Biochemist: This site on a DUF6968 domain-containing protein from Pseudomonadota mixes greasy side chains with a glutamate and exposed backbone. How does a nanobody cover the nonpolar parts while giving the polar groups partners to replace water?

The target sequence is MAVGQLNQNWIAQRTLLAMDADGREFALTFGVGAPYETGTGECACAVLLDGLERAPHVLFGVDTWQALQLGVQFAIHMLQGFVAQGGQLLWPQEREPMAISELIPAMLPPLAR

The starting nanobody is EVQLVESGGGLVQTGGSLRLSCTASGSISSFFTMGWYRQVPGTQYELVAGIFGGGTIHYEDSVKGRFTISRDNAKNTLYLQMNSLKPEDTGMYYCAGQSFSGPSRSWGQGTQVTVSS

A model of the two together, with the target as the first chain:
Amino acid sequence: MAVGQLNQNWIAQRTLLAMDADGREFALTFGVGAPYETGTGECACAVLLDGLERAPHVLFGVDTWQALQLGVQFAIHMLQGFVAQGGQLLWPQEREPMAISELIPAMLPPLAR
Amino acid sequence: EVQLVESGGGLVQTGGSLRLSCTASGSISSFFTMGWYRQVPGTQYELVAGIFGGGTIHYEDSVKGRFTISRDNAKNTLYLQMNSLKPEDTGMYYCAGQSFSGPSRSWGQGTQVTVSS
Repeated sequence: MAVGQLNQNWIAQRTLLAMDADGREFALTFGVGAPYETGTGECACAVLLDGLERAPHVLFGVDTWQALQLGVQFAIHMLQGFVAQGGQLLWPQEREPMAISELIPAMLPPLAR
Repeated sequence: EVQLVESGGGLVQTGGSLRLSCTASGSISSFFTMGWYRQVPGTQYELVAGIFGGGTIHYEDSVKGRFTISRDNAKNTLYLQMNSLKPEDTGMYYCAGQSFSGPSRSWGQGTQVTVSS
């Protein structure tokens, strides 16, 4: 699927204020599109990372569930990498730091624990 | 960039076997998904067999029971064992993988498989 055609139907997204290690501020929008069957025996999910990447990425999975899962994981991974390189993510209006853990609910304990 | 190189293609009679190999220039353990794809010229490529995240293996319906995908991390190699080959298995076979360090899939150059009557 062509990159430009994928980004008309983002099903979830968020815009943050980003600050890189050099102090440069920019808007960072991340999100995922609806996962879909590619017609080649795979499923795909487009990932938006405007501000970090010039074009959306496409992640591939065995079904739409996995493709979506991988898309979300990839977005989180890219944000983690930005922070690990000295970047900061801020809530746009408050300009307060946002920890990546705020994007992911706390993991429920295993049933046997 | 990890590069992938396929080998093992060739001409084989109906009912024969081939084993394709895909060797990586770096560690294949970094790929969360790897697979074999095939294409007849002028058509869309299709997934033949894949190893997806969590170790899930998926085969295209037409090859189930005949083809086996496997992965040897120590040799940095993905394999496709193709048994009971049919003329409709003819095509260019590609190895591909995806990791989080490279959002675009890495593709090999392909190896031709031709199954004669």

Structural biologist: All structures here are computed models, and the binding outcomes are predictions drawn from them, not measurements. Numbering runs sequentially along each chain rather than by an antibody scheme.

At the start, the binder's Phe32 in CDR1 and Phe100 and Pro103 in CDR3 cover a patch where a target strand meets a helix. Binder Gln98 hydrogen-bonds to that strand, while Arg105 and framework Tyr37 engage target Glu42. CDR2 lies by target Val62 and Gln66, and the framework rests against the loop around target Thr40.

Biochemist: What does F32Y/F52L/P103L do?

Structural biologist: Predicted binding is weaker, so the start remains the running best. Originally, binder Phe32 touches target Leu59 and Leu70, Phe52 in CDR2 covers Gly61 and Val62, and Pro103 meets His57 and Phe74. The variant has no reliable pose, so its contacts are unknown, and no single mutation can be blamed.

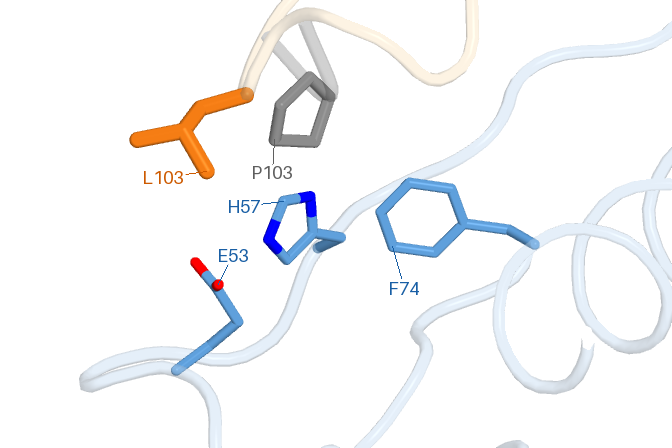
P103L near target Glu53, His57 and Phe74, with the old side chain gray, the new one orange and target residues blue. Throughout, dashed lines are the polar contacts of just the one model drawn; a bond that most other predictions lack is treated as absent in the text.

Biochemist: And F32L alone?

Structural biologist: Predicted affinity is about the same, and Phe32 stays. Leucine only grazes target Leu70 and leaves Leu59, which binder Phe100 now touches. Binder Gln98 trades its hydrogen bond to target Val58 for packing against Phe60, and binder Pro103 leaves target Phe74. These gains and losses may cancel.

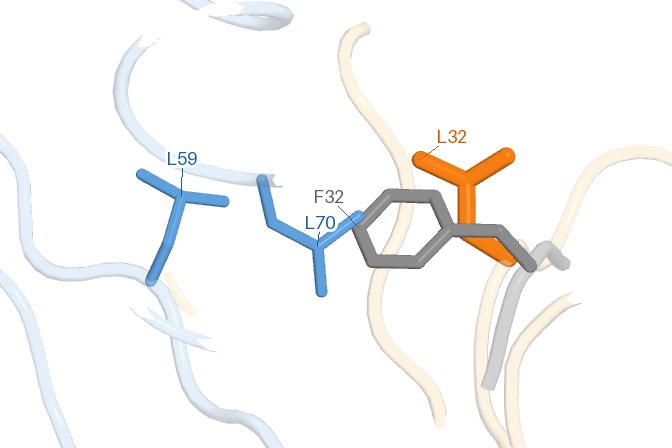
F32L beside target Leu59 and Leu70.

Biochemist: How does F32S/F100L/P103S fare?

Structural biologist: It is expected to be a much weaker binder. The original Phe100 lies against target Leu70, Gln73, Phe74 and His77 on the helix. Shrinking it while putting serines nearby plausibly strips nonpolar cover from that patch, though the variant cannot be placed with confidence.

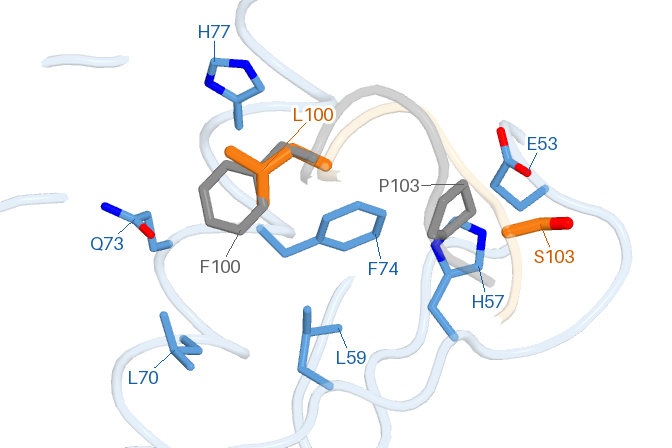
F100L and P103S with target residues including His57, Leu70, Phe74 and His77.

Biochemist: What about F100D by itself?

Structural biologist: Predicted affinity decreases. No dependable pose emerges, but aspartate is short and costly to remove from water, so it is probably a poor substitute for a ring lying against the target's Leu70 and Phe74.

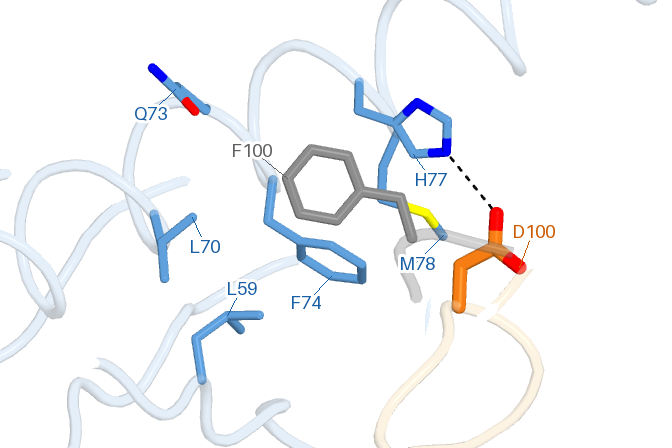
F100D with target Leu59, Leu70, Gln73, Phe74, His77 and Met78.

Biochemist: What happens with F52W/G53L/R105G?

Structural biologist: That variant is far less likely to bind, by the model. It alters binder Phe52's packing surface, adds bulk where the Gly53 backbone bonds to target Gln66, and removes the arginine that pairs with target Glu42. Its pose is uncertain, and these effects cannot be separated here.

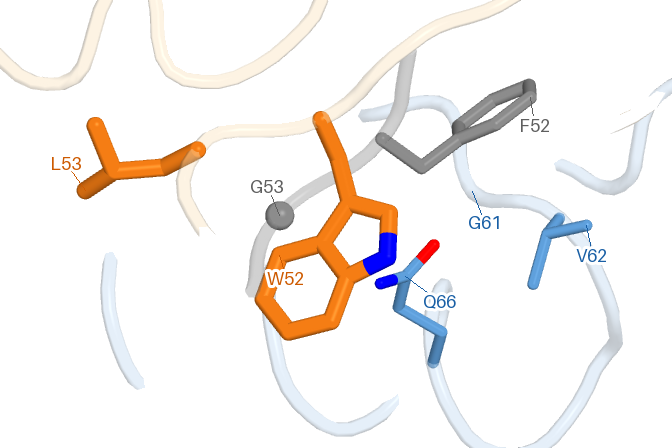
F52W and G53L laid onto the earlier design's pose, by target Gly61, Val62 and Gln66.

Biochemist: And F52R?

Structural biologist: It is predicted to weaken binding. Arginine touches target Gln66 instead of Gly61 and Val62. The hydrogen bonds from binder Gly53 to target Gln66 and from binder Gln98 to target Val58 disappear, although Gln98 gains packing against Phe60. A flat ring probably covers the target's glycine and valine better than a flexible, charged chain.

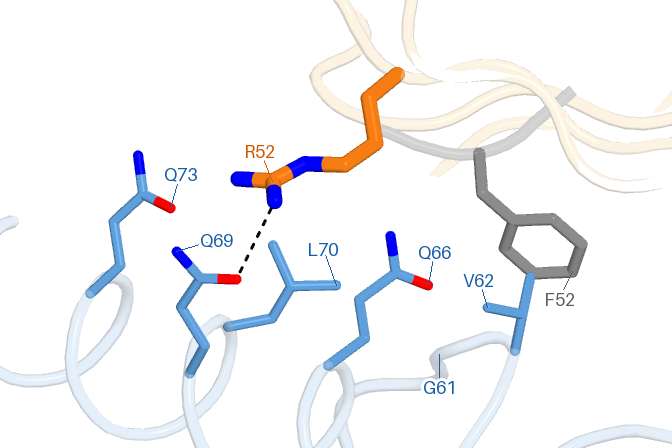
F52R with target residues including Gly61, Val62 and Gln66.

Biochemist: What does R105F do in CDR3?

Structural biologist: Predicted binding is much weaker. Arg105 forms a salt bridge with target Glu42 and leans against Phe60. Phenylalanine could in principle offer packing, but it cannot pair with a carboxylate, so the lost charge is a likely cause. There is no trustworthy pose to confirm that.

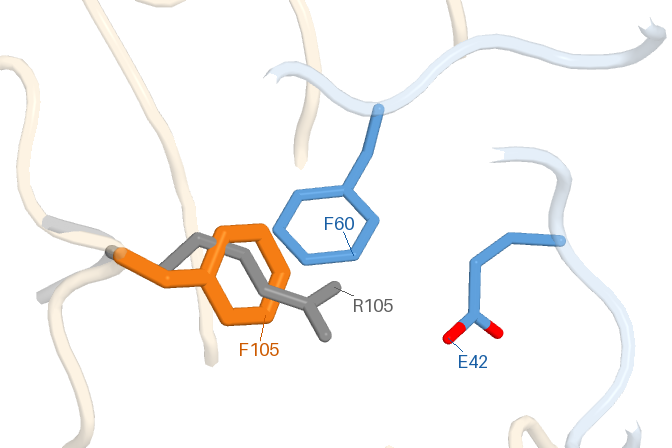
R105F beside target Glu42 and Phe60.

Biochemist: And the combination Q98L/F100M/R105F?

Structural biologist: Predicted affinity decreases sharply, and the start is still the running best. Besides losing the salt bridge and the ring against the helix, the binder loses Gln98's amide, which bonds to the backbone of target Val58 and Phe60. The new contacts are unresolved, and since R105F is so damaging alone, this says little about the other mutations.

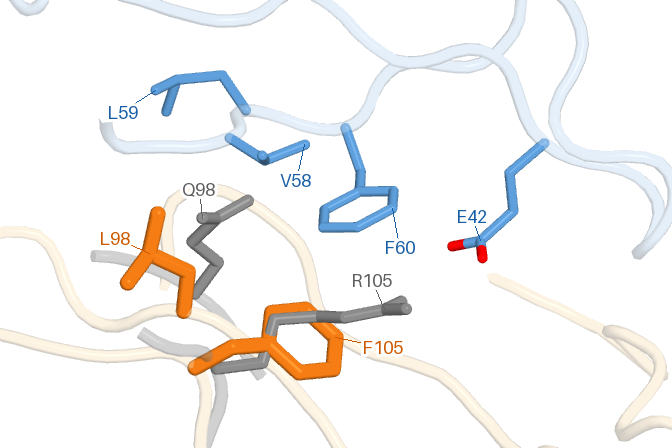
Q98L and R105F laid onto the earlier design's pose, with target Glu42, Val58, Leu59 and Phe60.

Biochemist: What about G53Y in CDR2?

Structural biologist: Predicted binding is stronger, and this variant becomes the running best. Tyr53 keeps the backbone hydrogen bond to target Gln66 and reaches Leu70, which probably helps by burying more of that leucine. Elsewhere, binder Pro103 gains a backbone hydrogen bond to target His57 but leaves Phe74, and binder His58 loosens from target Val62.

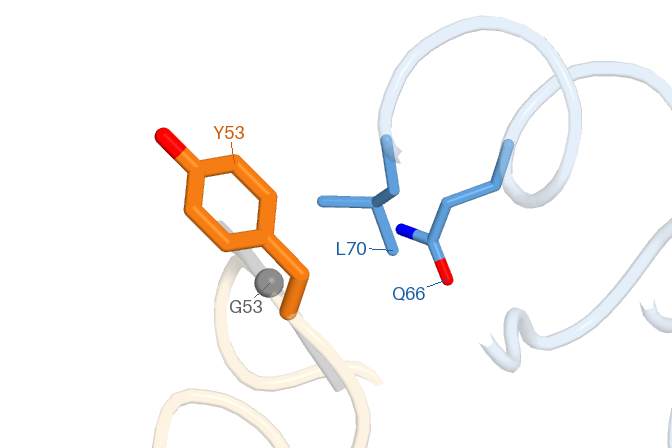
G53Y beside target Gln66 and Leu70.

Biochemist: With Tyr53 in place, what does R105G do?

Structural biologist: It is predicted to weaken binding greatly, so Arg105 stays. The pose is unreliable, but glycine has no side chain to offer target Glu42 or Phe60. Since bulky phenylalanine also fares poorly, the arginine's charge seems to matter more than its size.

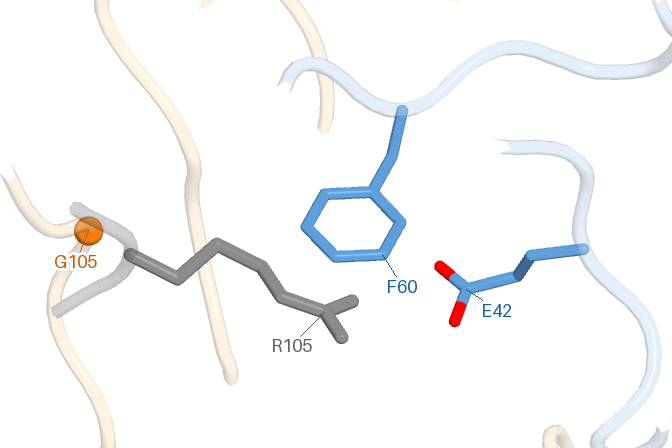
R105G laid onto the earlier design's pose, near target Glu42 and Phe60.

Biochemist: And H58K?

Structural biologist: Predicted affinity increases, and Lys58 joins Tyr53 in the running best. In CDR2, His58 only brushes target Gly41 and Val62. Lysine hydrogen-bonds to the Gly41 backbone and lies against Val62. Its construction seems to suit this loop, with a hydrocarbon stem for the valine and an amino tip for a carbonyl.

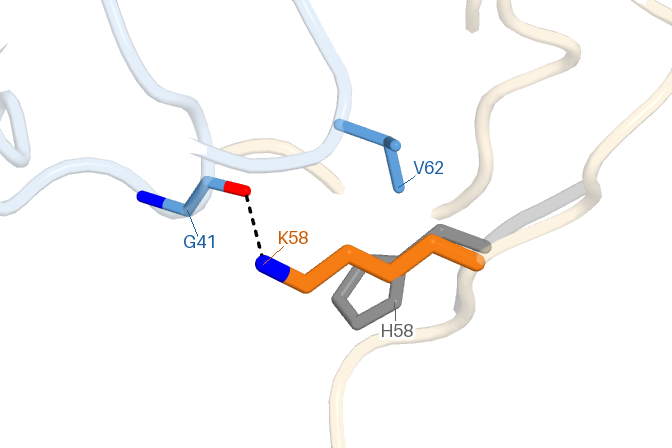
H58K beside target Gly41 and Val62.

Biochemist: How does T33N/T56I/S104P compare?

Structural biologist: It is expected to be a stronger binder, and all three mutations carry forward. In CDR1, Asn33 bonds to the backbone of target Phe60, a residue that threonine scarcely reaches. In CDR2, Ile56 keeps threonine's contact with target Val62 using a greasier side chain. In CDR3, Pro104 skims target His57, where serine has no steady contact, and may stiffen the loop. Framework Tyr45 gains contact with target Thr40, while Leu47 loses contact with target Glu42. Any of the mutations could be responsible for the gain.

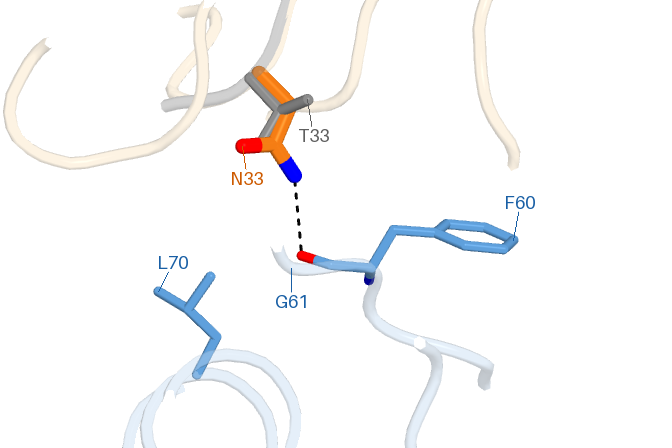
T33N with target Phe60, Gly61 and Leu70.

Biochemist: What does F32L do on this background?

Structural biologist: Predicted binding is again essentially unchanged, so Phe32 remains. Leucine makes only glancing contact with target Leu59 and Leu70, where phenylalanine sits snugly. The ring's extra packing apparently adds little.

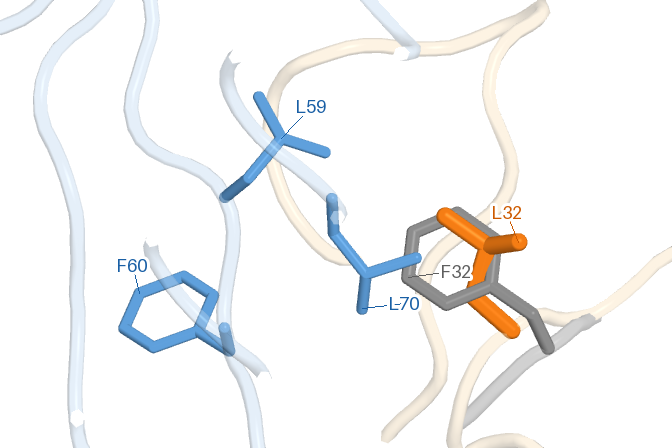
F32L with target Leu59, Phe60 and Leu70.

Biochemist: And G102S?

Structural biologist: Predicted affinity holds about level, and the mutation is not kept. Neither glycine nor serine makes steady contact with the target from this CDR3 position, which fits the lack of effect.

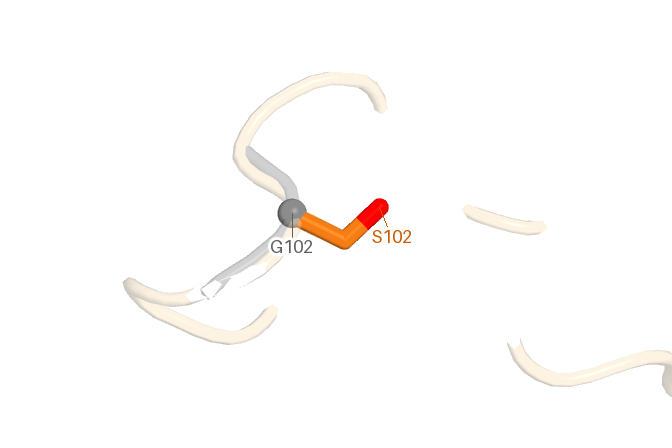
G102S, with no target residue close enough to be drawn.

Biochemist: What about F52Y?

Structural biologist: The variant is about as likely to bind, by the model, and the running best keeps Phe52. Tyrosine still covers target Gly61 and Val62, though it lacks the Glu42 contact that phenylalanine has in this background. Set beside F52R, this suggests that covering the glycine and valine is what counts.

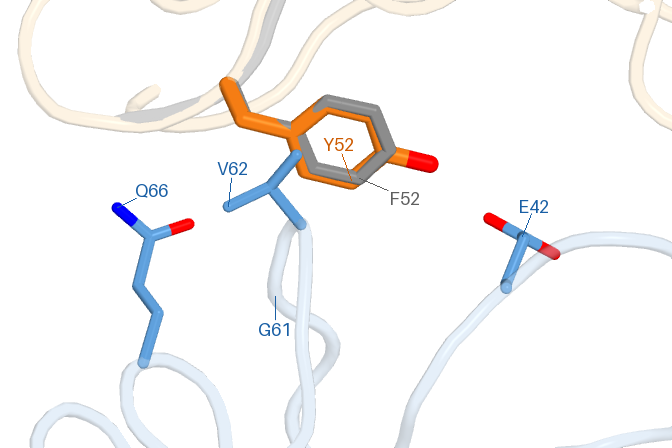
F52Y with target Glu42, Gly61, Val62 and Gln66.

Biochemist: What comes of F52S/F100Y/P104Y?

Structural biologist: Predicted binding is far weaker. Ser52 gives up the ring's packing for a hydrogen bond to target Gln66. Tyr100 stays on the target helix and bonds to the Leu70 backbone but leaves Leu59, while Tyr104 settles against target His57 and Phe74. Among other shifts, binder Tyr53 loses its bond to target Gln66, and binder Pro103 leaves target Phe74. New hydrogen bonds may not repay lost nonpolar burial, but the individual mutations are not isolated.

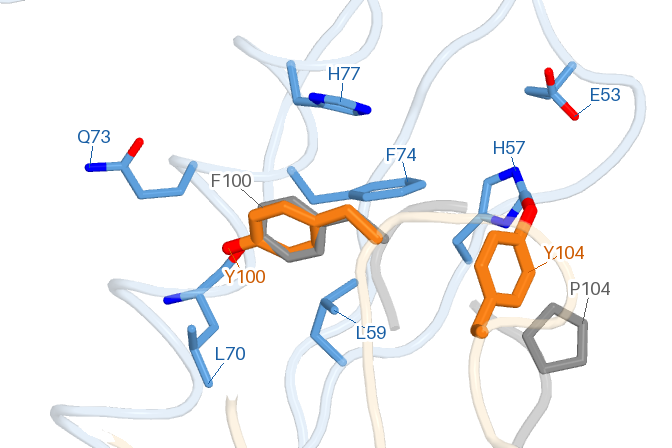
F100Y and P104Y with target residues including His57, Leu70, Gln73, Phe74 and His77.

Biochemist: And F32L/N33Y/Q98E?

Structural biologist: Predicted affinity decreases steeply. Tyr33 has no stable contact and Glu98 merely rests against target Phe60, so the hydrogen bonds from these positions to the target strand are gone. Leu32 just grazes target Leu59, and binder Pro103 leaves target His57. Because F32L alone is neutral, suspicion falls on the other mutations. Unlike glutamine, charged glutamate cannot donate a hydrogen bond to a backbone carbonyl.

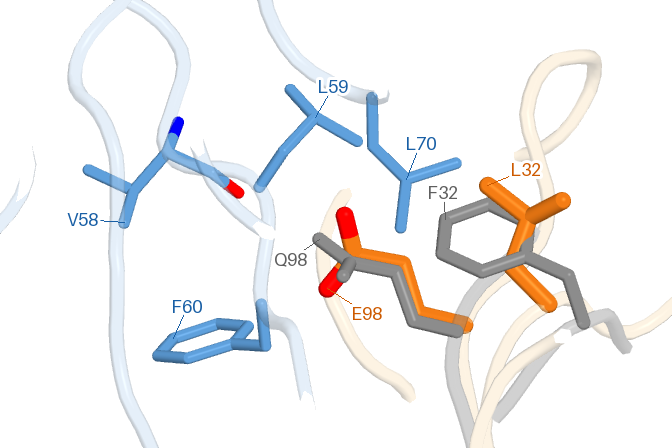
Q98E and F32L with target Val58, Leu59, Phe60 and Leu70.

Biochemist: How does F100W do?

Structural biologist: It is expected to bind about equally well, so Phe100 stays. Tryptophan keeps the contacts with target Gln73, Phe74 and His77 and touches Leu70 in place of Leu59. This helix face seems to accept a larger ring without rewarding it.

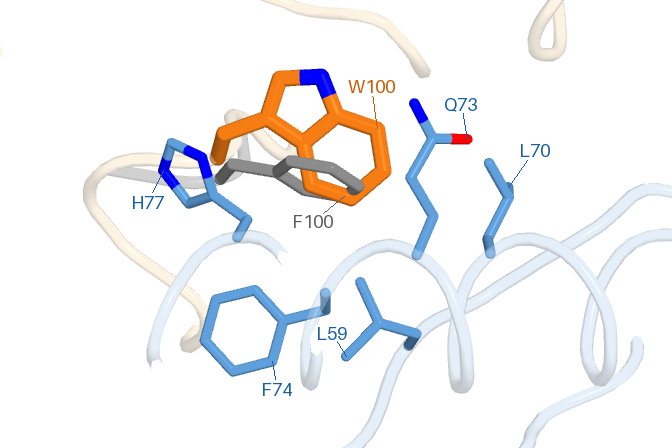
F100W with target Leu59, Leu70, Gln73, Phe74 and His77.

Biochemist: And I56Y?

Structural biologist: That mutation is predicted to weaken binding and is not kept. Both side chains touch target Val62, and the only contact lost is between framework Tyr45 and target Thr40. The contacts do not clearly explain the drop.

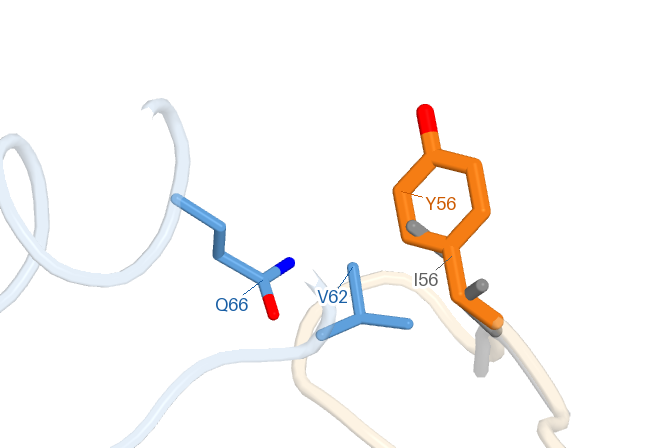
I56Y beside target Val62 and Gln66.

Biochemist: Which design is best overall?

Structural biologist: The one carrying T33N/G53Y/T56I/H58K/S104P. Its predicted binding is much stronger than the starting nanobody's, and its interface is modelled with confidence.

Its sequence is EVQLVESGGGLVQTGGSLRLSCTASGSISSFFNMGWYRQVPGTQYELVAGIFYGGIIKYEDSVKGRFTISRDNAKNTLYLQMNSLKPEDTGMYYCAGQSFSGPPRSWGQGTQVTVSS

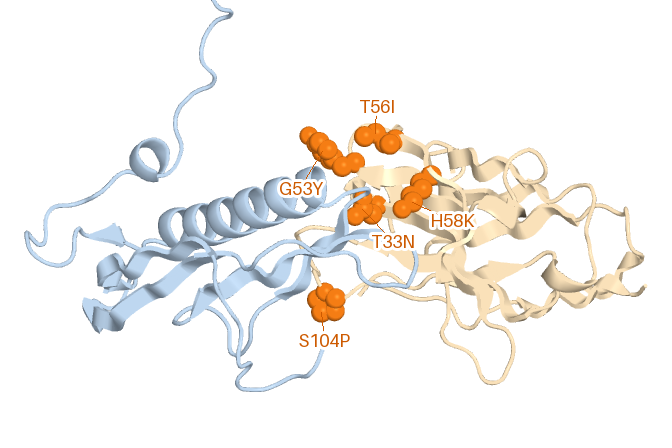
The whole final complex, with the target pale blue, the binder pale orange and side chains that differ from the start as orange spheres.

Biochemist: So what does this target want from a binder?

Structural biologist: The predictions favor well-placed polar partners surrounded by nonpolar packing. The clearest case is binder Arg105 opposite target Glu42. The amides of binder Gln98 and Asn33 meet the target strand's backbone, although they are only varied alongside other mutations, and binder Lys58 reaches the backbone of target Gly41.

For packing, they favor a ring at binder position 52 over target Gly61 and Val62, where phenylalanine or tyrosine serves, and another at 100 against the helix, where phenylalanine or tryptophan serves. Tyrosine at 53 adds cover for target Leu70, and isoleucine does better than tyrosine at 56. Binder position 32 tolerates leucine, and 102 tolerates serine. Framework Tyr37, Gln44, Tyr45 and Leu47 meet the target from Thr40 to Glu42, but their importance is untested.

The predictions argue against removing Arg105, replacing the rings at 52 or 100 with charged side chains, or giving up the strand's amide partners together. They also caution against trading established packing for new hydrogen bonds.